# Tuning a helical minibinder against a single-stranded DNA-binding protein

The target, a single-stranded DNA-binding protein from Chloroflexota: MTMNKILVIGNLGSDPEMRYTPNGNAVTSFSVATNRRYRTADGETREETEWFRVNAWNRLGETCNQYLQRGSKVYVEGTLTSDAYLANDGQPRASLDIRATEVRFLDSRNSSSVSNPSDTYPANAQRRESGQSSQVSDQDGEEFDDLPW

The 93-residue starting binder: GESEDELIDLFLELLDLQVDEVNAYEDAAEEAGIDSEDLSDELYDIMNAAFRRAERNGYKSEEDVLEVAQDVKADIDEMIEEFGEEIFEAALQ

Backbone model:
């Protein structure tokens, strides 16, 4: 018996993207950034950002697509896999991929509990005010050149 | 060749075949009173890894898509075989 589990709290780098299989199985993809500050032994302050690619399937995926947007703060729990690839600049990079088993929405602007969504009516990702949607829609194309997706 | 959207659709269709196979096993397990939650979790781990691999590959050709799908099928077949062995061993207790 073994275990593989990762827990992250961070912010979405882009709006979720959802696809359906022909039989109606959903998969929703989004990136999450985590930030860490620490001091080195010589007193220097360091900041590190780590990116994770999160996929959520079926009902969890549909809920993520409905309620999340660029900048949303989330707790993600799931299974981690990694793969190496060669970035455009020729440097090796790792893709850090999470299959989410639980996602909790921590954004205070959307304080409704959606980790177990019920009869909450999904409006057009716009259950939230229109202003939040415009912030996310300002981004054209790819988020970052050296991301694995 | 096919367009990227057509190759994505093909890949997702091939994943559906594996979901259908595992769902049939889960239905049979449920009728027998056997807990199959671990089977569903492993299915989606395998599918997720395959989905990410196919996206990283960029859906460039039917051959690339089929190669990933064949690896998924092999992993799912192995998972199902191991699950069946575990059920048989538990029934002997």
């Amino acid at each position: 018996m073994t275990m593989n589990k990762i827990l992250v709290i961070g912010n979405l780098g882009s709006d979720p993207e959802m696809r359906y299989t022909p039989n109606g199985n959903a998969v929703t993809s989004f990136s999450v950034a985590t930030n860490r500050r620490y001091r080195t032994a010589d007193g220097e302050t360091r900041e590190e950002t780590e990116w994770f690619r999160v996929n959520a399937w079926n009902r969890l995926g549909e809920t993520c697509n409905q309620y999340l947007q660029r900048g949303s703060k989330v707790y993600v729990e799931g299974t981690l896999t990694s793969d190496a690839y060669l970035a455009n600049d020729g440097q090796p990079r790792a893709s850090l991929d999470i299959r989410a088993t639980e996602v909790r929405f921590l954004d205070s602007r959307n304080s409704s509990s959606v980790s177990n969504p019920s009869d909450t009516y999904p409006a057009n990702a716009q259950r939230r005010e229109s202003g939040q949607s415009s912030q996310v829609s300002d981004q054209d194309g790819e988020e970052f050149d050296d991301l694995p997706w | 060749g096919e367009s990227e959207d057509e190759l994505i659709d093909l890949f997702l269709e091939l994943l559906d075949l594996q979901v259908d196979e595992v769902n049939a096993y889960e239905d049979a397990a449920e009728e027998a009173g056997i807990d199959s939650e671990d089977l569903s979790d492993e299915l989606y781990d395998i599918m997720n890894a395959a989905f990410r691999r196919a996206e990283r590959n960029g859906y460039k050709s039917e051959e690339d898509v089929l190669e990933v799908a064949q690896d998924v099928k092999a992993d799912i077949d192995e998972m199902i075989e191991e699950f069946g062995e575990e059920i048989f061993e538990a029934a002997l207790q």

The site is mostly beta strand. The binder's first helix lies by target Arg19 through Asn25, while its second crosses a surface that includes target Arg53, Asn55, Trp57, Asp97 and Arg99. All structures and outcomes here are computed, and none has been confirmed by experiment. Each variant is built on the current lead, the best design so far. Mutated residues always belong to the binder.

## The Asn23 loop and the Arg53 patch

Asp20 hydrogen-bonds to target Asn23, and Phe51 rests against target Val27, Asn55 and Trp57. Would serine in place of Asp20, with isoleucine in place of Phe51, bind better or worse? Far worse, the prediction says. No reliable complex emerges, and either lost side chain could be responsible.

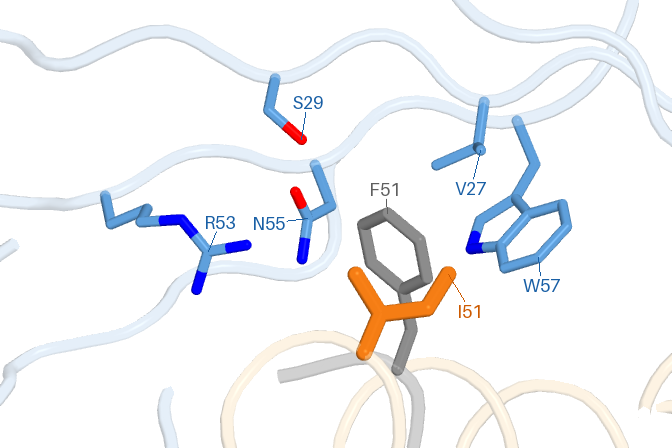
Isoleucine in place of Phe51 near target Val27, Asn55 and Trp57, with the old side chain gray, the new one orange and target residues blue. These views use one predicted model apiece and draw its polar contacts as dashes; only those that persist from model to model count as bonds in the text.

Arg52 forms a salt bridge with target Asp97 and touches Trp149, but also sits against the target's positive Arg53. How does glutamate in place of Arg52, with arginine in place of Asp20 beside target Asn23, change binding? Predicted binding erodes badly, leaving no dependable pose. Glutamate might simply exchange repulsion from target Arg53 for repulsion from Asp97, though the two mutations cannot be separated.

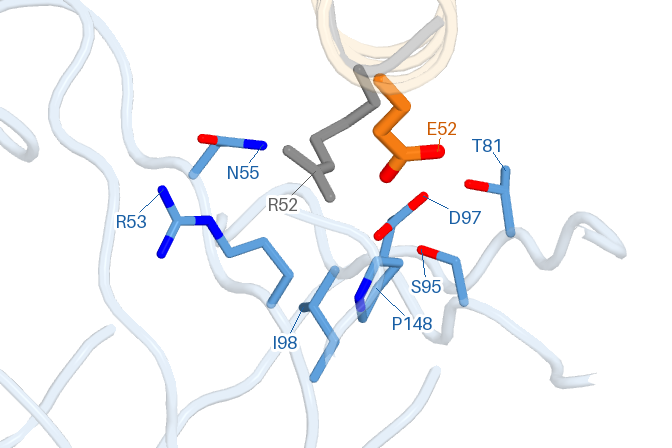
Glutamate in place of Arg52, laid onto the earlier pose near target Arg53 and Asp97.

What does asparagine in place of Arg52, between those same opposite charges, do to complex formation? It is predicted to favor it strongly, and this variant becomes the current lead. Asn52 hydrogen-bonds to target Arg53, Asn55 and Asp97, while binder Glu55 gains a salt bridge to target Arg19. A short, neutral amide can both donate and accept hydrogen bonds, which probably suits this mixed patch.

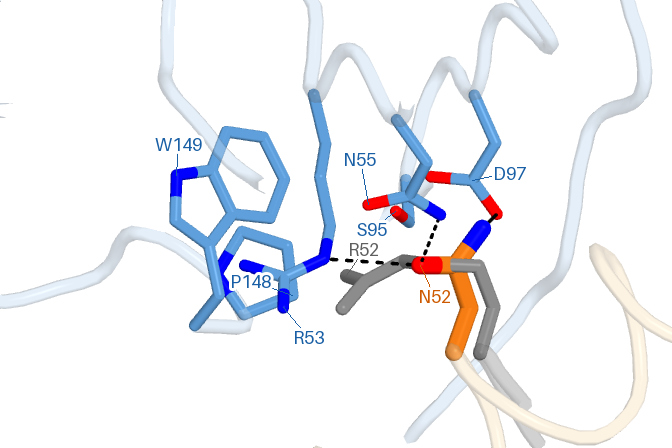
Asparagine in place of Arg52 among target Arg53, Asn55 and Asp97.

Glu13 touches target Pro22, near Asp20's bond to target Asn23. Do glutamine in place of Glu13 and arginine in place of Asp20 make a stronger binder or a weaker one? A weaker one, as modelled. Gln13 keeps its contact, but Arg20 only grazes target Asn23, making the lost hydrogen bond the likelier cause.

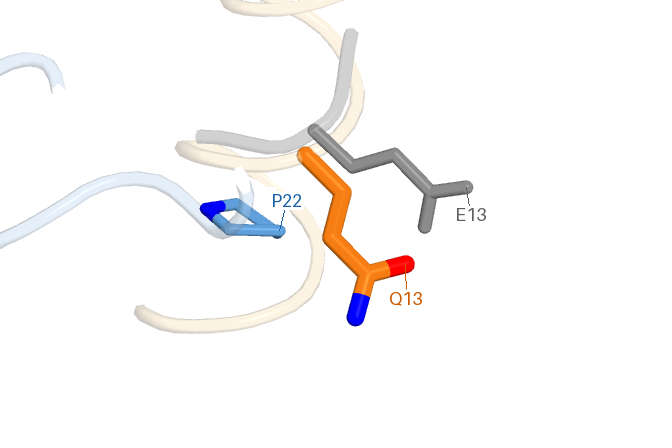
Glutamine in place of Glu13 beside target Pro22.

## Along the second helix, from Arg99 to Arg19

Asp41 forms a salt bridge with target Arg99, and Glu55 pairs with target Arg19 and Arg53. What follows for target engagement with histidine in place of Asp41 and methionine in place of Glu55? Much weaker engagement is predicted. His41 hydrogen-bonds to target Arg99 and touches Thr101, and Met55 leans on target Arg19, but the salt bridges vanish. Binder Ile8 and Met47 also lose contacts. These arginines seem to prefer acidic partners.

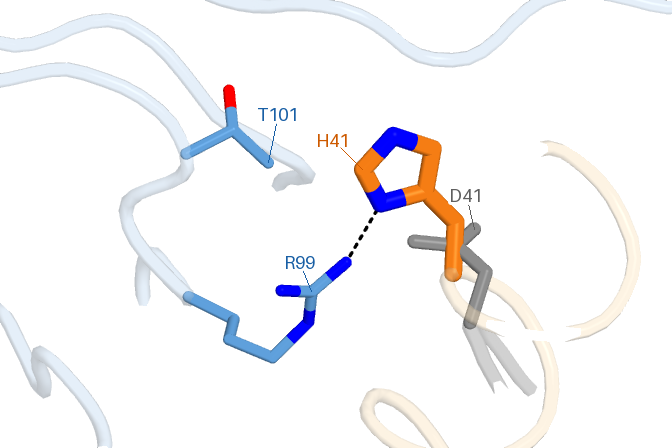
Histidine in place of Asp41 near target Arg99 and Thr101.

Met47 lies against target Trp57, while Asn48 hydrogen-bonds to target Asn55 and Trp57 and touches Arg99. Do leucine in place of Met47 and serine in place of Asn48 sacrifice binding strength? No, predicted strength improves, and both carry forward. Leu47 keeps the tryptophan contact, and Ser48 preserves both hydrogen bonds, reaching target Asn55 through the backbone. Binder Asp45 gains a bond to target Thr79, while Phe51 loses touch with target Asn55 and Trp57. The more compact pair may let the helix seat better.

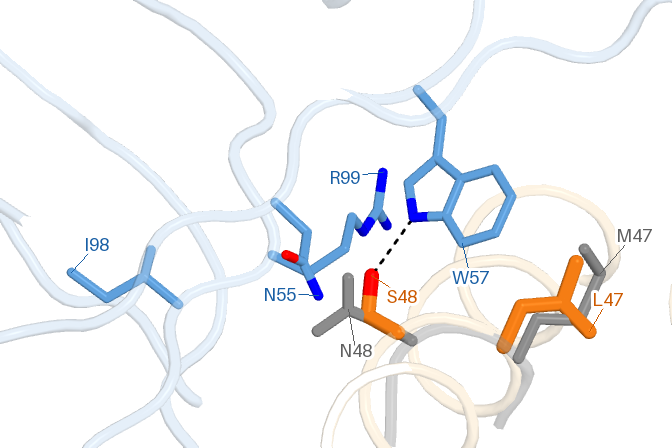
Leucine in place of Met47 and serine in place of Asn48 by target Asn55, Trp57 and Arg99.

Phe51 now touches target Arg19 and Val27, next to Asn52 and its three hydrogen bonds. Would methionine in place of Phe51 and proline in place of Asn52 bind better or worse? Far worse, by prediction. Met51 contacts target Val27 and Asn55, Pro52 merely touches target Asp97, and binder Glu55 loses its bridge to target Arg19. Proline cannot replace the amide's bonds and may strain the helix, though losing the ring could also matter.

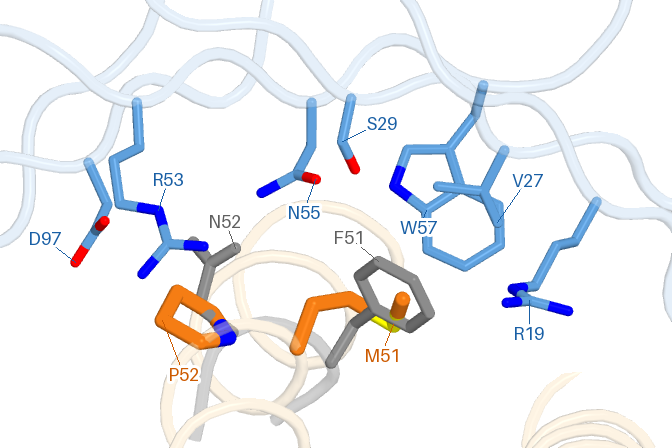
Methionine in place of Phe51 and proline in place of Asn52 near target Val27, Asn55 and Asp97.

Asp45 hydrogen-bonds to target Thr79 and pairs with Arg99. How does valine in place of Asp45, with tyrosine in place of Phe51 against target Arg19 and Val27, change binding? It boosts predicted binding, and both join the current lead. Val45 nestles against target Thr79 and Arg99, while Tyr51 keeps the ring's contacts and adds a hydrogen bond to target Arg19. These gains plausibly outweigh the loss of Asp45's polar contacts and of backbone bonds from binder Asp41 and Ser48. Neither mutation can claim the credit alone.

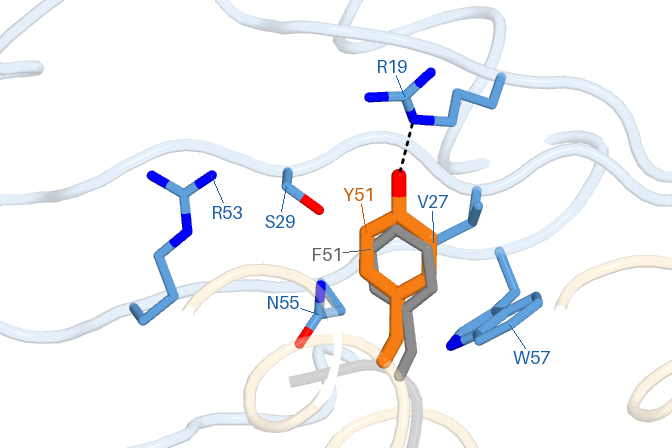
Tyrosine in place of Phe51 near target Arg19 and Val27.

## The margins and the first helix

Leu43 makes no lasting contact with the target. What does phenylalanine in place of Leu43 do to complex formation? It is predicted to disfavor it sharply, with no trustworthy pose. Interface contacts do not explain this, but the larger ring may crowd the binder's own helices.

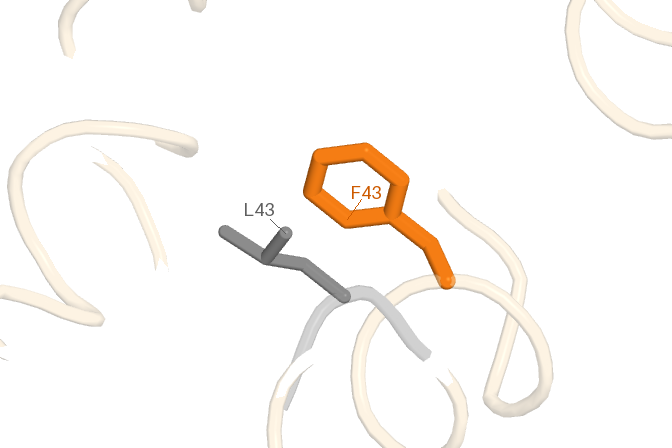
Phenylalanine in place of Leu43, laid onto the earlier pose.

Neither Asp9 nor Ile80 steadily touches the target. Do glutamine in place of Asp9 and methionine in place of Ile80 make a stronger binder or a weaker one? Neither: modelled binding is about equal, so the current lead stays. Gln9 only brushes target Pro22 and Met80 has no steady partner, leaving the interface much as it was.

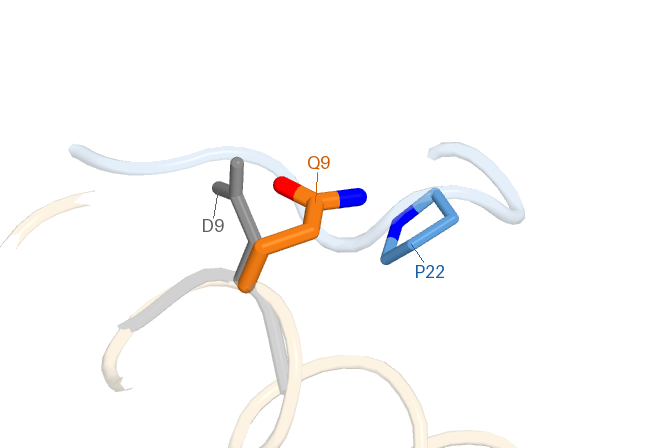
Glutamine in place of Asp9 near target Pro22.

Leu15 just reaches target Trp57. What follows for engagement with phenylalanine in place of Leu15, again with glutamine in place of the noncontacting Asp9? Far weaker engagement is expected. Neither new residue holds a contact, the binder shifts, and its Tyr51 no longer rests on target Arg19. Since Gln9 was tolerated in the previous pair, the bulky ring is the main suspect.

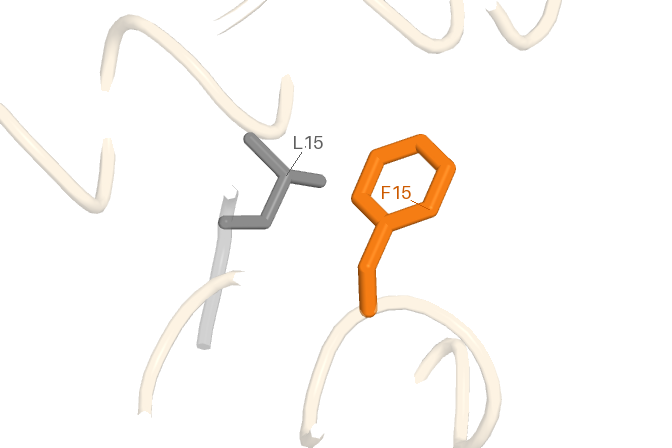
Phenylalanine in place of Leu15, with the old binder laid onto the new pose.

Val19 lightly touches target Asn25. Does isoleucine in place of Val19 sacrifice binding strength? No, predicted strength is roughly preserved, and the current lead is kept. Ile19 makes fuller contact with target Asn25, but an extra carbon against a polar side chain probably adds little.

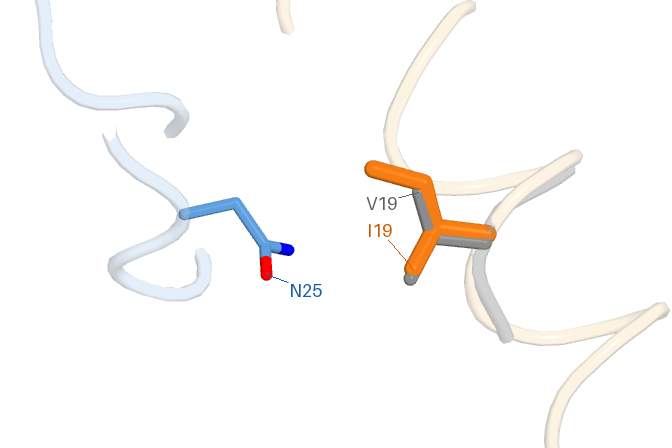
Isoleucine in place of Val19 beside target Asn25.

Glu2 sits in the binder's opening loop with no steady target partner. Would proline in place of Glu2 bind better or worse? Far worse in the model, which finds no convincing complex. The contacts offer no explanation.

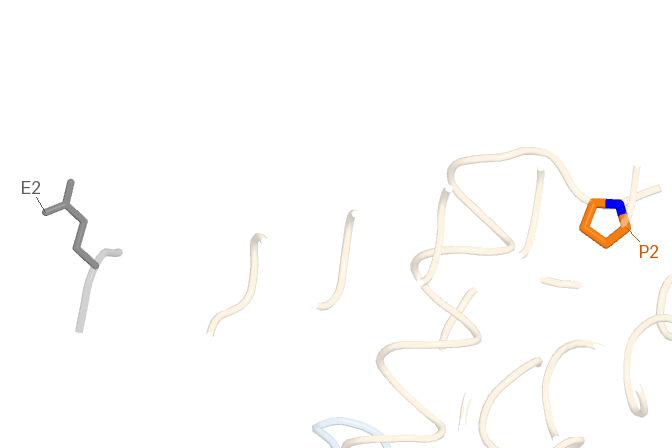
Proline in place of Glu2, laid onto the earlier pose.

## Trp57, the Asp83 edge and the outer surface

Leu47 rests on target Trp57, while Asn52 bonds to target Asn55 and Asp97 and touches Arg53. How do glutamate in place of Leu47 and glutamine in place of Asn52 change binding? They severely erode predicted binding, and no reliable pose remains. A charge may be unwelcome against the tryptophan, or the longer amide may overshoot its partners.

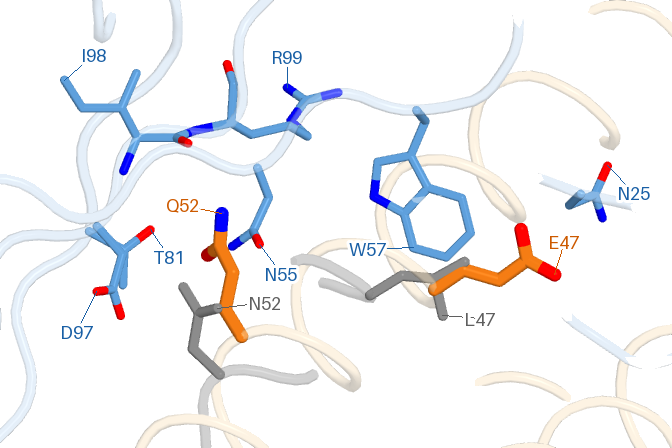
Glutamate in place of Leu47 and glutamine in place of Asn52 near target Asn55, Trp57 and Asp97.

Arg56 forms a salt bridge with target Asp83, lies against Tyr85 and hydrogen-bonds to Ser95. What does histidine in place of Arg56 do to complex formation? It is predicted to disfavor it heavily, leaving the placement uncertain. Histidine is shorter and mostly uncharged, so it probably cannot serve all three partners.

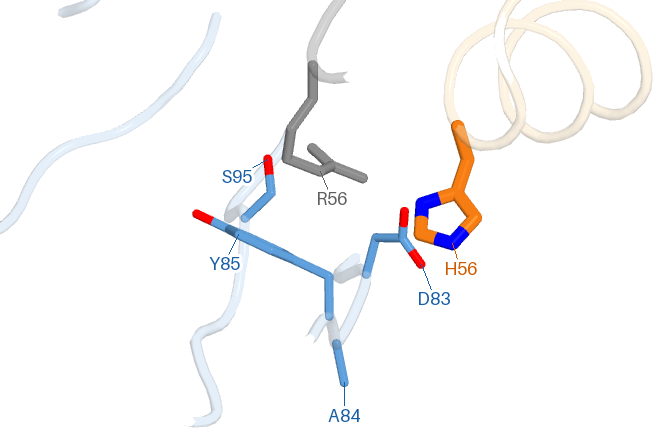
Histidine in place of Arg56, laid onto the earlier pose near target Asp83, Tyr85 and Ser95.

Asp5 and Gln70 both lack steady target contacts. Do glutamate in place of Asp5 and glutamate in place of Gln70 make a stronger binder or a weaker one? Neither, by prediction, and they are not adopted. Both stay clear of the interface, which likely explains the indifference.

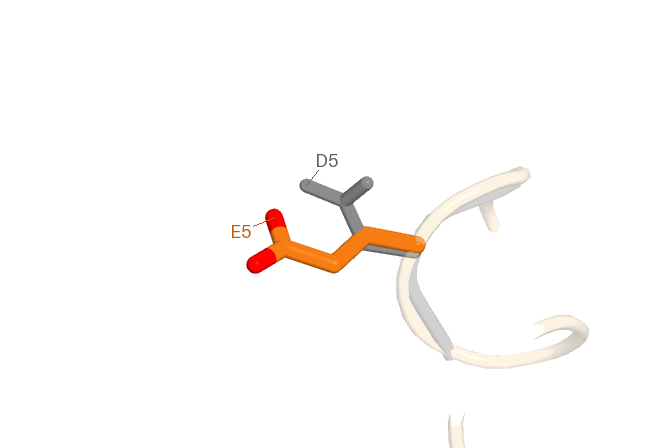
Glutamate in place of Asp5, with no target residue close enough to draw.

## What this target wants

The best design carries Val45, Leu47, Ser48, Tyr51 and Asn52. It has a confidently modelled interface and is predicted to bind far better than the start.

Its sequence: GESEDELIDLFLELLDLQVDEVNAYEDAAEEAGIDSEDLSDELYVILSAAYNRAERNGYKSEEDVLEVAQDVKADIDEMIEEFGEEIFEAALQ

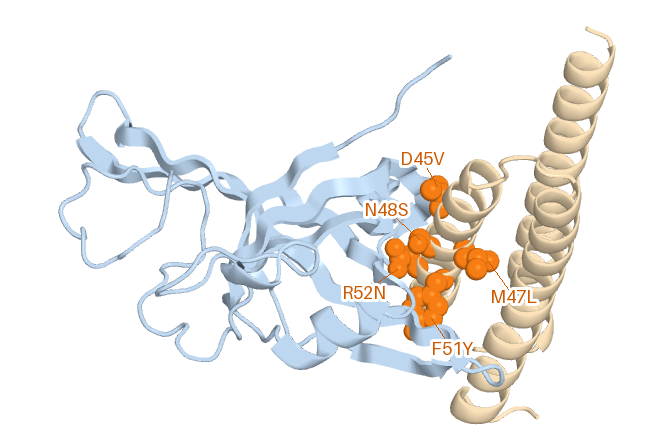
The whole complex, target pale blue and binder pale orange, with side chains that differ from the start as orange spheres.

The predictions favor a second helix with a short, neutral amide at 52, between target Arg53 and Asp97, and arginine at 56, reaching target Asp83. These two have the clearest support, from single mutations. Paired mutations favor leucine at 47 with serine at 48 by target Trp57, and valine at 45 by target Thr79 with tyrosine at 51 by target Arg19. They also suggest keeping acids at 41 and 55 for target Arg99 and Arg19, and aspartate at 20 for target Asn23. Binder Ile8, Leu12, Asp16 and Tyr44 contribute contacts too, but were never varied.

The predictions argue against phenylalanine at 43 and probably 15, proline at 2 and probably 52, and possibly a charge at 47. Even positions that make no target contact can matter.